The surface this antibody Fv covers on Arabidopsis thaliana defensin-like protein 226 is a loop rich in aromatic and basic side chains, together with parts of the neighbouring strands. All structures and binding effects described here are computed, and none has been measured.

Target sequence: KTKWGCDMNRPFPGKCGTNGKDTCISDIKKMPGAPKDLVVRCECSQRFVWKGYPPERLCKCQYDC

Starting Fv: VH: QVQLQQSGPRLVRPSQTLSLTCAISGDSVTGTRSQWSWIRQSPSRGLEWLGRTYYRTKWYDDYAVSVKSRITVNPDTSRNQFTLQLNSVTPEDTALYYCARLDPQLVSGPGSFDYWGQGTLVTVSS VL: QSALTQPASVSGSPGQSITISCTGTSSDIGSDDLLSWYQQHPDKAPKVLLYEVSERPSGVSSRFSGSKSGNTASLTISGLQAEDQADYHCSSVNKDEVIVFGGGTKLTVL

A model of the two together, with the target as the first chain:
């Protein structure tokens, strides 16, 4: 039984690009301590950055906990 | 620990230029994780951000629309400080002036001011 | 007129919880989560309480919490204490990278 109420919102360097959902899923799975069989759904949006700073993406993700 | 020490005159006559200095210790005016702002406070308008300068491969500056035609914020790397110049002041510029550091954090900047100077009450009157 | 609207004053008794609102336009507060709260005691510079809507800097009590829905942010102070009597300011970064502030809220602890 999947419990989708666990959220993780995390910024990462770089733009969302055309496949932002998949990029965010990969980002989350690479985090230290991520479960080996993590099932996660993500949305990606461009995060605010100051002029002169490199782009960032915000990954809003849900996973089983 | 970061400290910001302000200096400058407390009385300025209308039409003159208001100049204030903010000396930085515990950080660098060219620090890549710091942005340097002037903010003022008055009973009628509350806190009002005036402008900033920061270094990211080159100098950037931004100014509030309300003062953009009259303001300059200048870094001084040799003295590790930054200054406010506000030209053509009127009594409406009377306020308590603060310098402050915005700490933009590594990947995502928080957009908040974590260190403030002590404040300088500037009166504009004849 | 302040870009962000806050109530002019709020009050509460020791031990109670209170909430301070901060409302702006979509361009001033928007979909970005770049909203901060500052506490200011008399004759002192403001001190950041929360950034990014709900994040607490090191050393800020967990009694302070924040949330945002649409164009309205809220600061909640639980377990009110006498030292919480102060002015509270919200702040945001708008679409033009301009910092905007609320008009401030005076909290009285009765």
């Amino acid at each position: 039984k999947t419990k989708w109420g666990c959220d993780m919102n995390r910024p990462f360097p770089g733009k969302c690009g055309t496949n932002g959902k998949d990029t965010c899923i990969s980002d989350i799975k690479k985090m230290p301590g991520a479960p080996k069989d993590l099932v996660v759904r993500c949305e990606c949006s461009q995060r605010f950055v100051w002029k002169g700073y490199p782009p960032e993406r915000l990954c809003k993700c849900q996973y089983d906990c | 620990q970061v400290q910001l020490q302000q200096s400058g005159p407390r009385l300025v006559r209308p039409s003159q230029t208001l100049s204030l200095t903010c000396a930085i210790s515990g950080d660098s005016v060219t620090g890549t994780r710091s942005q340097w702002s002037w903010i003022r406070q008055s009973p009628s308008r509350g806190l009002e951000w005036l402008g900033r300068t920061y270094y990211r491969t080159k100098w950037y500056d931004d100014y509030a629309v309300s003062v953009k035609s009259r303001i300059t914020v200048n870094p001084d790397t040799s003295r590790n400080q930054f200054t406010l110049q506000l030209n053509s002041v009127t009594p409406e510029d009377t306020a308590l002036y603060y310098c402050a550091r915005l700490d933009p954090q590594l990947v995502s900047g928080p957009g908040s001011f974590d260190y403030w100077g002590q404040g300088t009450l500037v009166t504009v009157s004849s | 007129q302040s870009a962000l609207t806050q109530p002019a004053s709020v009050s509460g008794s020791p031990g109670q919880s209170i909430t301070i609102s901060c409302t702006g336009t979509s361009s001033d507060i928007g979909s970005d989560d770049l909203l901060s709260w500052y506490q200011q005691h008399p004759d002192k510079a403001p001190k950041v309480l929360l950034y990014e809507v709900s994040e607490r800097p090191s050393g800020v009590s967990s009694r302070f919490s924040g949330s945002k829905s649409g164009n309205t942010a809220s600061l909640t102070i639980s377990g009110l204490q006498a030292e919480d009597q102060a002015d509270y300011h919200c702040s945001s970064v708008n679409k033009d990278e301009v910092i905007v502030f609320g008009g401030g809220t005076k909290l009285t602890v009765l």

Numbering is sequential along each chain rather than by an antibody scheme. Antibody residues are marked heavy or light, and unmarked residues belong to the target. Each design is built on and compared with the parent sequence, the best so far, which stays the same unless noted.

## Design 1: heavy Y54Q, L106Y

Heavy Y54 in CDR-H2 hydrogen bonds to the K51 backbone and rests against Y53, while heavy L106 in CDR-H3 only grazes E56. The predicted verdict on heavy Y54Q with heavy L106Y is an impaired binder. No reliable pose emerges, so the new contacts are unknown. Losing the ring against Y53 is a plausible cause, but the two changes cannot be separated.

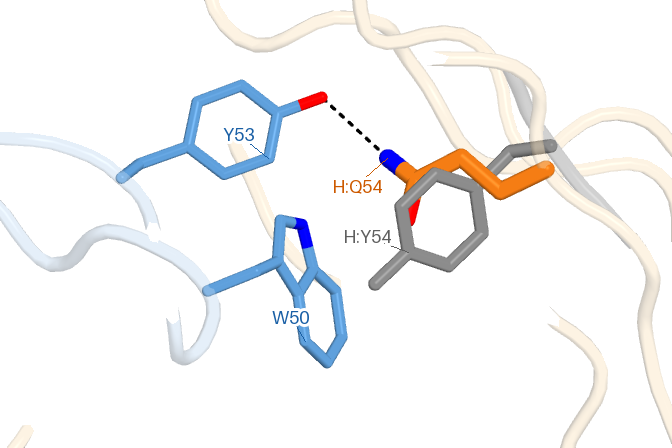
Heavy Y54Q near W50 and Y53, with the old binder overlaid on the new pose, the old side chain gray, the new one orange and target residues blue. In every panel, a dashed line is a polar contact in that particular model; the description keeps to bonds found in a majority of the models.

## Design 2: heavy Q35L, light E97Q

Heavy Q35 in CDR-H1 touches W50. Light E97 in CDR-L3 lies against F48, W50 and K51 and hydrogen bonds to the K51 backbone. Heavy Q35L with light E97Q neither helps nor hurts predicted binding. The leucine still meets W50, and the glutamine trades K51 packing for an added bond to the V49 backbone, perhaps an even exchange.

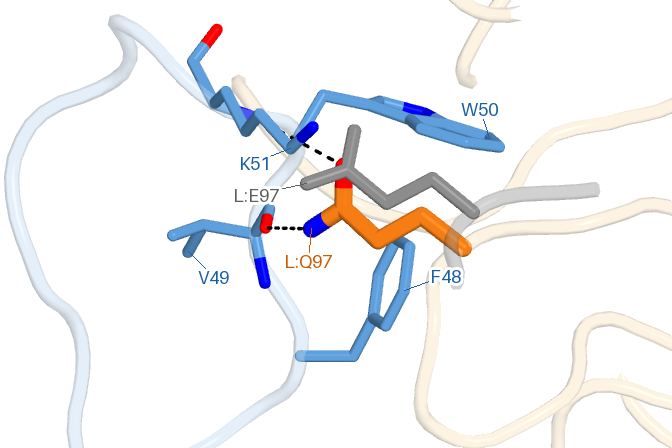
Light E97Q beside F48, V49, W50 and K51.

## Design 3: heavy R56F, S108M

Heavy R56 in CDR-H2 covers G52 and Y53, and the backbone of heavy S108 in CDR-H3 hydrogen bonds to E56. Think of heavy R56F with heavy S108M as neutral for modelled binding. The phenylalanine also reaches P54, but the E56 bond disappears, as does a salt bridge from light E52 to R47. Added packing may offset the polar losses.

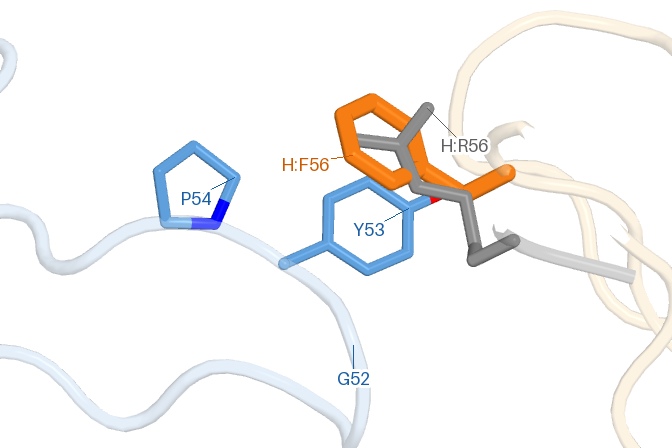
Heavy R56F with G52, Y53 and P54.

## Design 4: heavy P104L, V107Y, light E97Q

In CDR-H3, heavy P104 touches Y53 and heavy V107 touches P11, F12 and E56. Light E97 sits against F48, W50 and K51. With heavy P104L, heavy V107Y and light E97Q, the Fv is predicted to bind slightly better, and this becomes the parent sequence.

The leucine spans W50 and Y53, the tyrosine meets P11 and P13, and the glutamine, which unlike glutamate can donate hydrogen bonds, again engages the V49 backbone. Fuller coverage of the loop may explain the gain, though no single change can be credited.

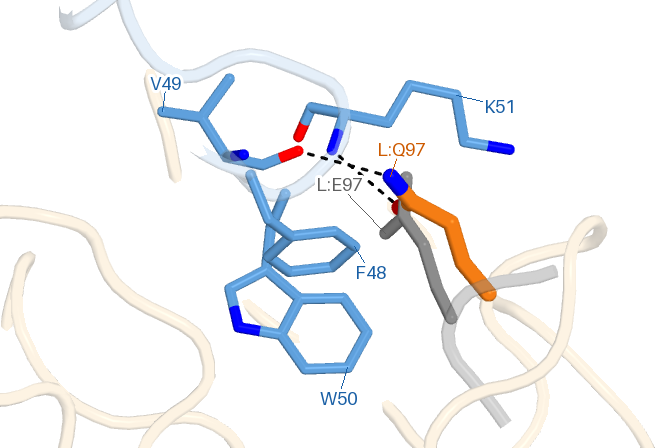
Light E97Q and the target stretch from F48 to K51.

## Design 5: heavy L106G, S108G

Heavy L106 now has no lasting target contact, and heavy S108 only brushes E56. For heavy L106G with heavy S108G, the computed verdict is a slightly improved binder, and both changes carry forward. The heavy G108 backbone hydrogen bonds to the W50 backbone and to E56. Glycine's flexibility probably lets CDR-H3 settle closer to the target.

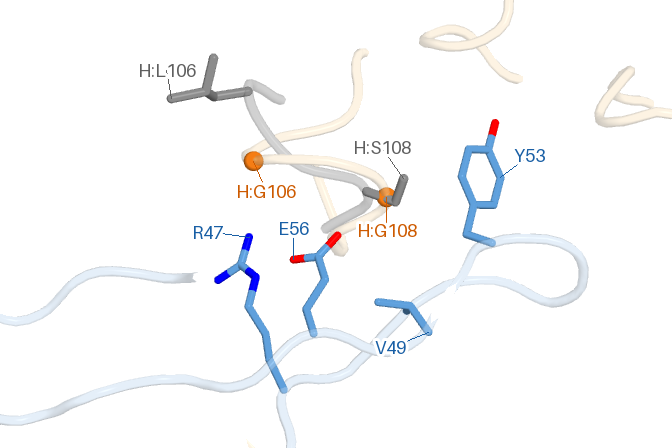
Heavy S108G and L106G near R47, V49, Y53 and E56.

## Design 6: heavy Y107H, G108Y

Heavy Y107 lies against F12, P13 and E56, next to the backbone bonds of heavy G108. Heavy Y107H with heavy G108Y neither raises nor lowers expected binding. The histidine touches only P11, while the new tyrosine keeps the W50 backbone bond and spreads over V49, Y53, P54 and E56. One ring may make up for the other, and glycine appears not to be essential here.

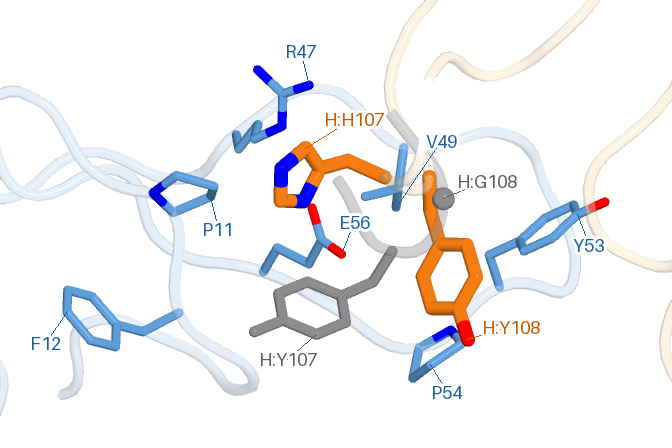
Heavy G108Y and Y107H among P11, F12, V49, Y53, P54 and E56.

## Design 7: heavy Q35W, light Q97G

Heavy Q35 and light Q97 both touch W50, and the latter also holds F48 and the V49 and K51 backbone. Heavy Q35W with light Q97G amounts to a large downgrade in predicted binding. The pose shifts: the tryptophan touches W50, but heavy L102 no longer does, and the glycine hardly reaches the loop. Crowding near W50, lost light-chain support or both could be responsible.

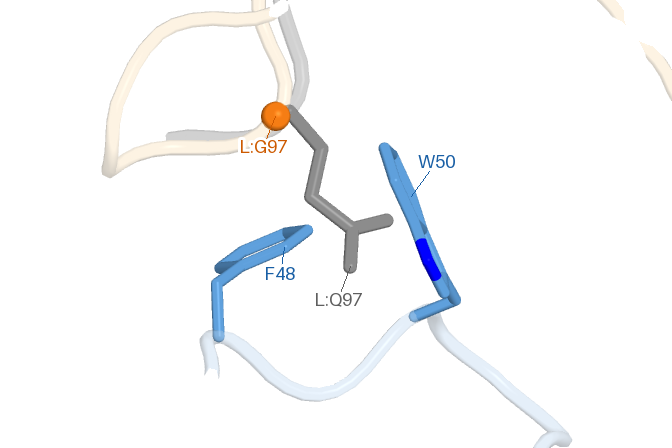
Light Q97G near F48 and W50, with the old binder overlaid on the new pose.

## Design 8: heavy R56F, L102W, Y107F

Heavy R56 contacts G52 and Y53, heavy L102 in CDR-H3 contacts W50, and heavy Y107 contacts F12, P13 and E56. As for heavy R56F, L102W and Y107F together, modelled binding ends up about as before. Heavy F56 moves onto Y53 and P54, while heavy W102 and F107 keep their predecessors' packing partners, which probably explains the small effect.

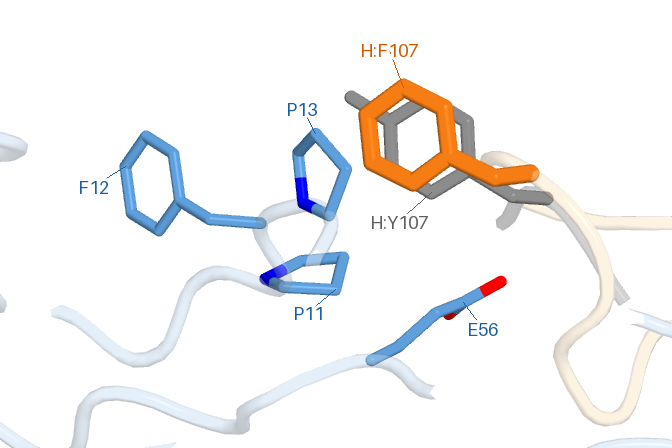
Heavy Y107F against P11, F12, P13 and E56.

## Design 9: light S31A, L35V

Neither light S31 nor light L35, both in CDR-L1, makes steady contact with the target. The predicted verdict on light S31A with light L35V is a slightly improved binder, which becomes the parent sequence. The new residues also stay off the target, so contacts do not explain the gain.

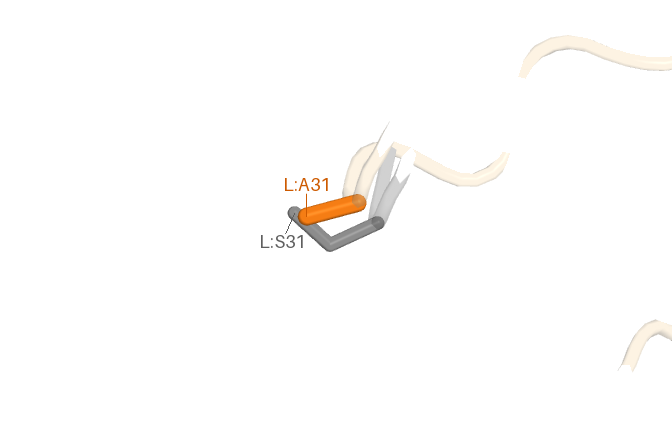
Light S31A, with no target residue near enough to draw.

## Design 10: heavy R56I, Y60E, light I99A

Heavy R56 rests on G52 and Y53, and heavy Y60, also in CDR-H2, on K51 and G52. Light I99 in CDR-L3 skims W50. Together, heavy R56I, heavy Y60E and light I99A hurt computed binding.

The isoleucine preserves the packing, and the alanine loses touch with the target. The glutamate forms a salt bridge with K51, but the existing one from framework residue heavy D62 is lost. The design may thus give up aromatic packing merely to relocate a charge pair.

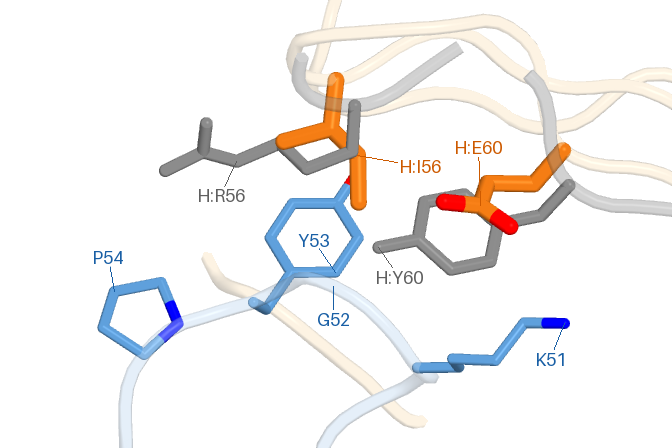
Heavy R56I and Y60E along K51, G52, Y53 and P54.

## Design 11: heavy Q35L, R56N, Y107F

Heavy Q35 meets W50, heavy R56 meets G52 and Y53, and heavy Y107 meets F12, P13 and E56. Think of heavy Q35L, R56N and Y107F as a neutral set for predicted binding. The leucine and phenylalanine reproduce the old contacts, and the asparagine touches Y53 and bonds to the G52 backbone. The heavy Y107 hydroxyl appears dispensable.

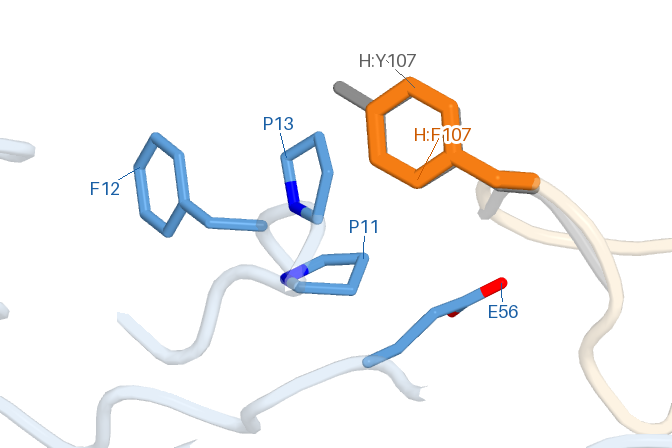
Heavy Y107F beside P11, F12, P13 and E56.

## Design 12: heavy R52A, P110L

Heavy R52 in CDR-H2 lies against W50. Heavy P110 in CDR-H3 touches F48 and bonds to W50 through its backbone. With heavy R52A and P110L, the Fv is expected to bind far worse. The alanine is out of contact, the leucine only grazes F48 and W50, and the pose shifts. The pocket around W50 probably loses its shape, through either change or both.

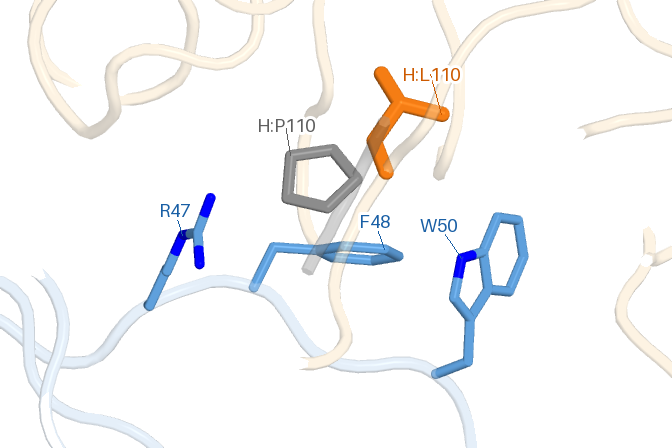
Heavy P110L near R47, F48 and W50.

## Design 13: light Q97T

Light Q97 touches F48 and W50 and bonds to the V49 and K51 backbone. For light Q97T, the modelled verdict is an equivalent binder. Threonine retains only the F48 contact, and the heavy D62 salt bridge is lost. Those interactions may matter little, or new ones from heavy Y54 to W50 and heavy R56 to G52 may compensate.

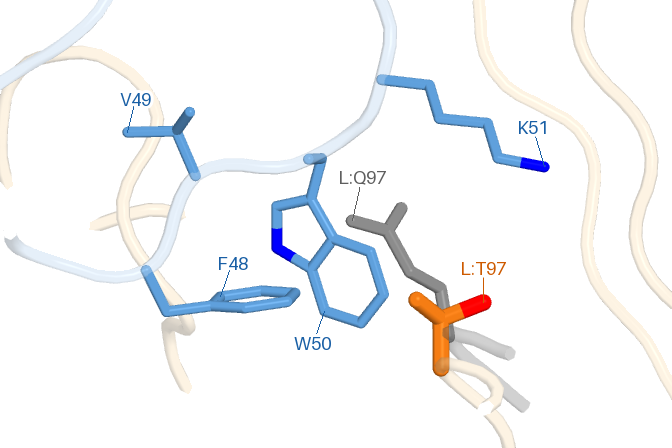
Light Q97T with F48, V49, W50 and K51.

## Design 14: heavy Y54Q, Y107V, P110V

Heavy Y54 engages K51 and Y53, heavy Y107 covers F12, P13 and E56, and heavy P110 holds F48 and W50. Heavy Y54Q, Y107V and P110V together greatly hurt predicted binding. Heavy V110 keeps the proline's contacts, but the glutamine scarcely reaches K51 and Y53, and heavy V107 leaves F12 and P13. Losing both rings is the likeliest cause.

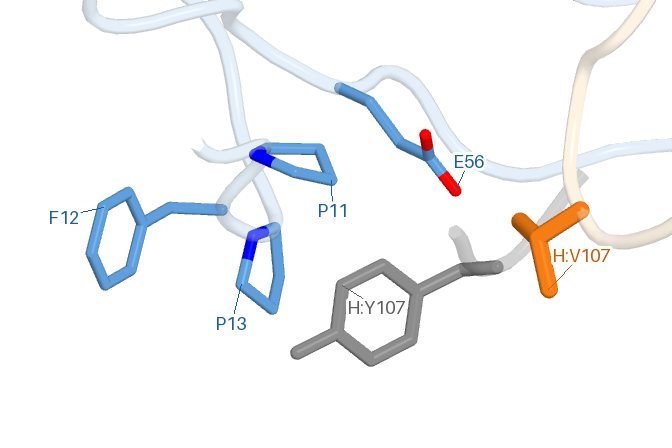
Heavy Y107V near P11, F12, P13 and E56.

## Design 15: light E52Y

Light E52 in CDR-L2 forms a salt bridge with R47. Light E52Y is a downgrade to computed binding. Tyrosine hydrogen bonds to R47 and leans on it without pairing its charge, and heavy Y107 slips from F12 and P13 to P11. Design 3 loses the same bridge at no net cost, so this rearrangement may matter alongside the charge.

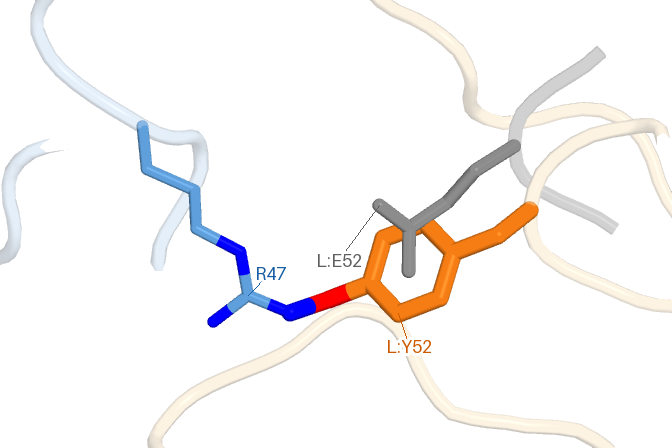
Light E52Y next to R47.

## Design 16: heavy R56Q, light Q97W

Heavy R56 covers G52 and Y53, and light Q97 runs along F48 to K51. As for heavy R56Q with light Q97W, the Fv is predicted to bind about as well as before. Heavy Q56 keeps the arginine's partners. The tryptophan lies over F48, W50 and K51, apparently replacing hydrogen bonds with packing.

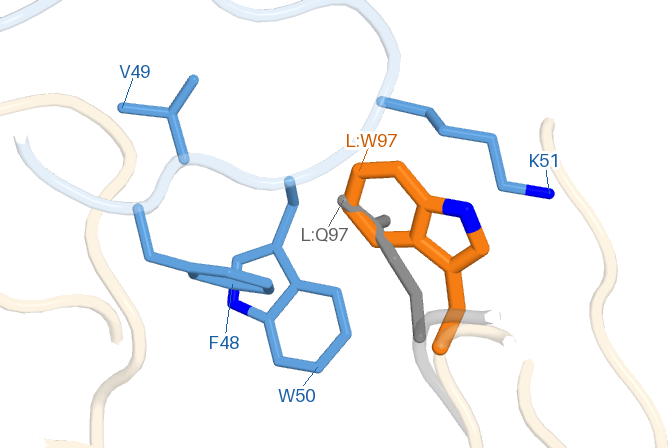
Light Q97W beside F48, V49, W50 and K51.

## Design 17: heavy Q105T

Heavy Q105 in CDR-H3 bonds to R47 through its backbone alone. The computed verdict on heavy Q105T is a slightly improved binder, and it becomes the parent sequence. Threonine keeps that bond and adds one from its side chain, probably because its short reach places the hydroxyl beside the arginine.

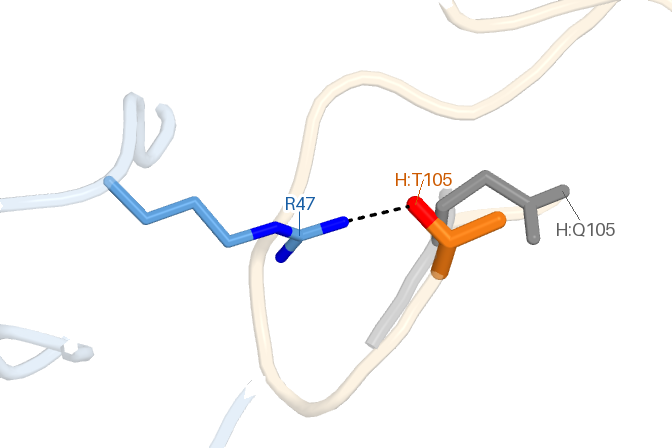
Heavy Q105T next to R47.

## Design 18: heavy Y107V

Heavy Y107 rests on F12, P13 and E56, with a backbone bond to E56. On its own, heavy Y107V hurts predicted binding. Valine keeps that bond but packs against P54 instead, and backbone bonds from heavy T105 to R47 and heavy G108 to E56 disappear. A ring here probably both reaches the strand and steadies CDR-H3.

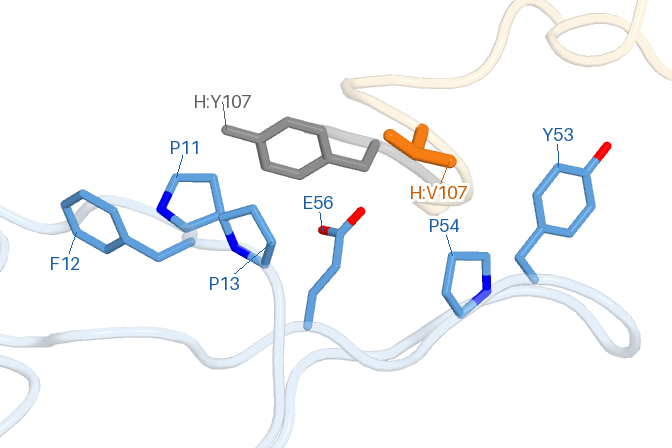
Heavy Y107V among P11, F12, P13, Y53, P54 and E56.

## The resulting Fv

Design 17 is the best overall, carrying heavy P104L, Q105T, L106G, V107Y and S108G with light S31A, L35V and E97Q. Its slight gains add up to far better predicted binding than the start, with moderate confidence in the modelled interface.

Final Fv: VH: QVQLQQSGPRLVRPSQTLSLTCAISGDSVTGTRSQWSWIRQSPSRGLEWLGRTYYRTKWYDDYAVSVKSRITVNPDTSRNQFTLQLNSVTPEDTALYYCARLDLTGYGGPGSFDYWGQGTLVTVSS VL: QSALTQPASVSGSPGQSITISCTGTSSDIGADDLVSWYQQHPDKAPKVLLYEVSERPSGVSSRFSGSKSGNTASLTISGLQAEDQADYHCSSVNKDQVIVFGGGTKLTVL

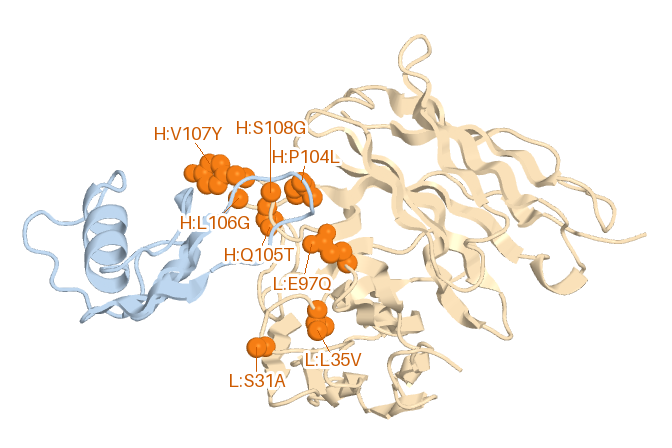
The final complex, with the target pale blue, the binder pale orange and side chains that differ from the start as orange spheres.

## What this target wants

The predictions favor a close-fitting enclosure of the loop's aromatic residues. Heavy Q35, R52, L102 and L104 surround W50, heavy Y54 and L104 meet Y53, and heavy P110 joins light L34, V93 and Q97 over F48. They also favor tyrosine or phenylalanine at heavy 107 for F12 and P13 and, slightly, glycines at heavy 106 and 108.

The basic residues face acidic partners: light E52 for R47, heavy D62 for K51 and light D33 for K60. A small hydroxyl side chain at heavy 105 further suits R47. Heavy 56 and light 97 tolerate varied side chains.

The clearest changes to avoid are heavy Y107V and light E52Y, each unfavorable alone. Heavy Y54Q, Q35W, R52A, Y60E and P110L and light Q97G are also suspect, though they appear only in combinations. Most of these take packing away from the loop, which the predictions favor keeping covered.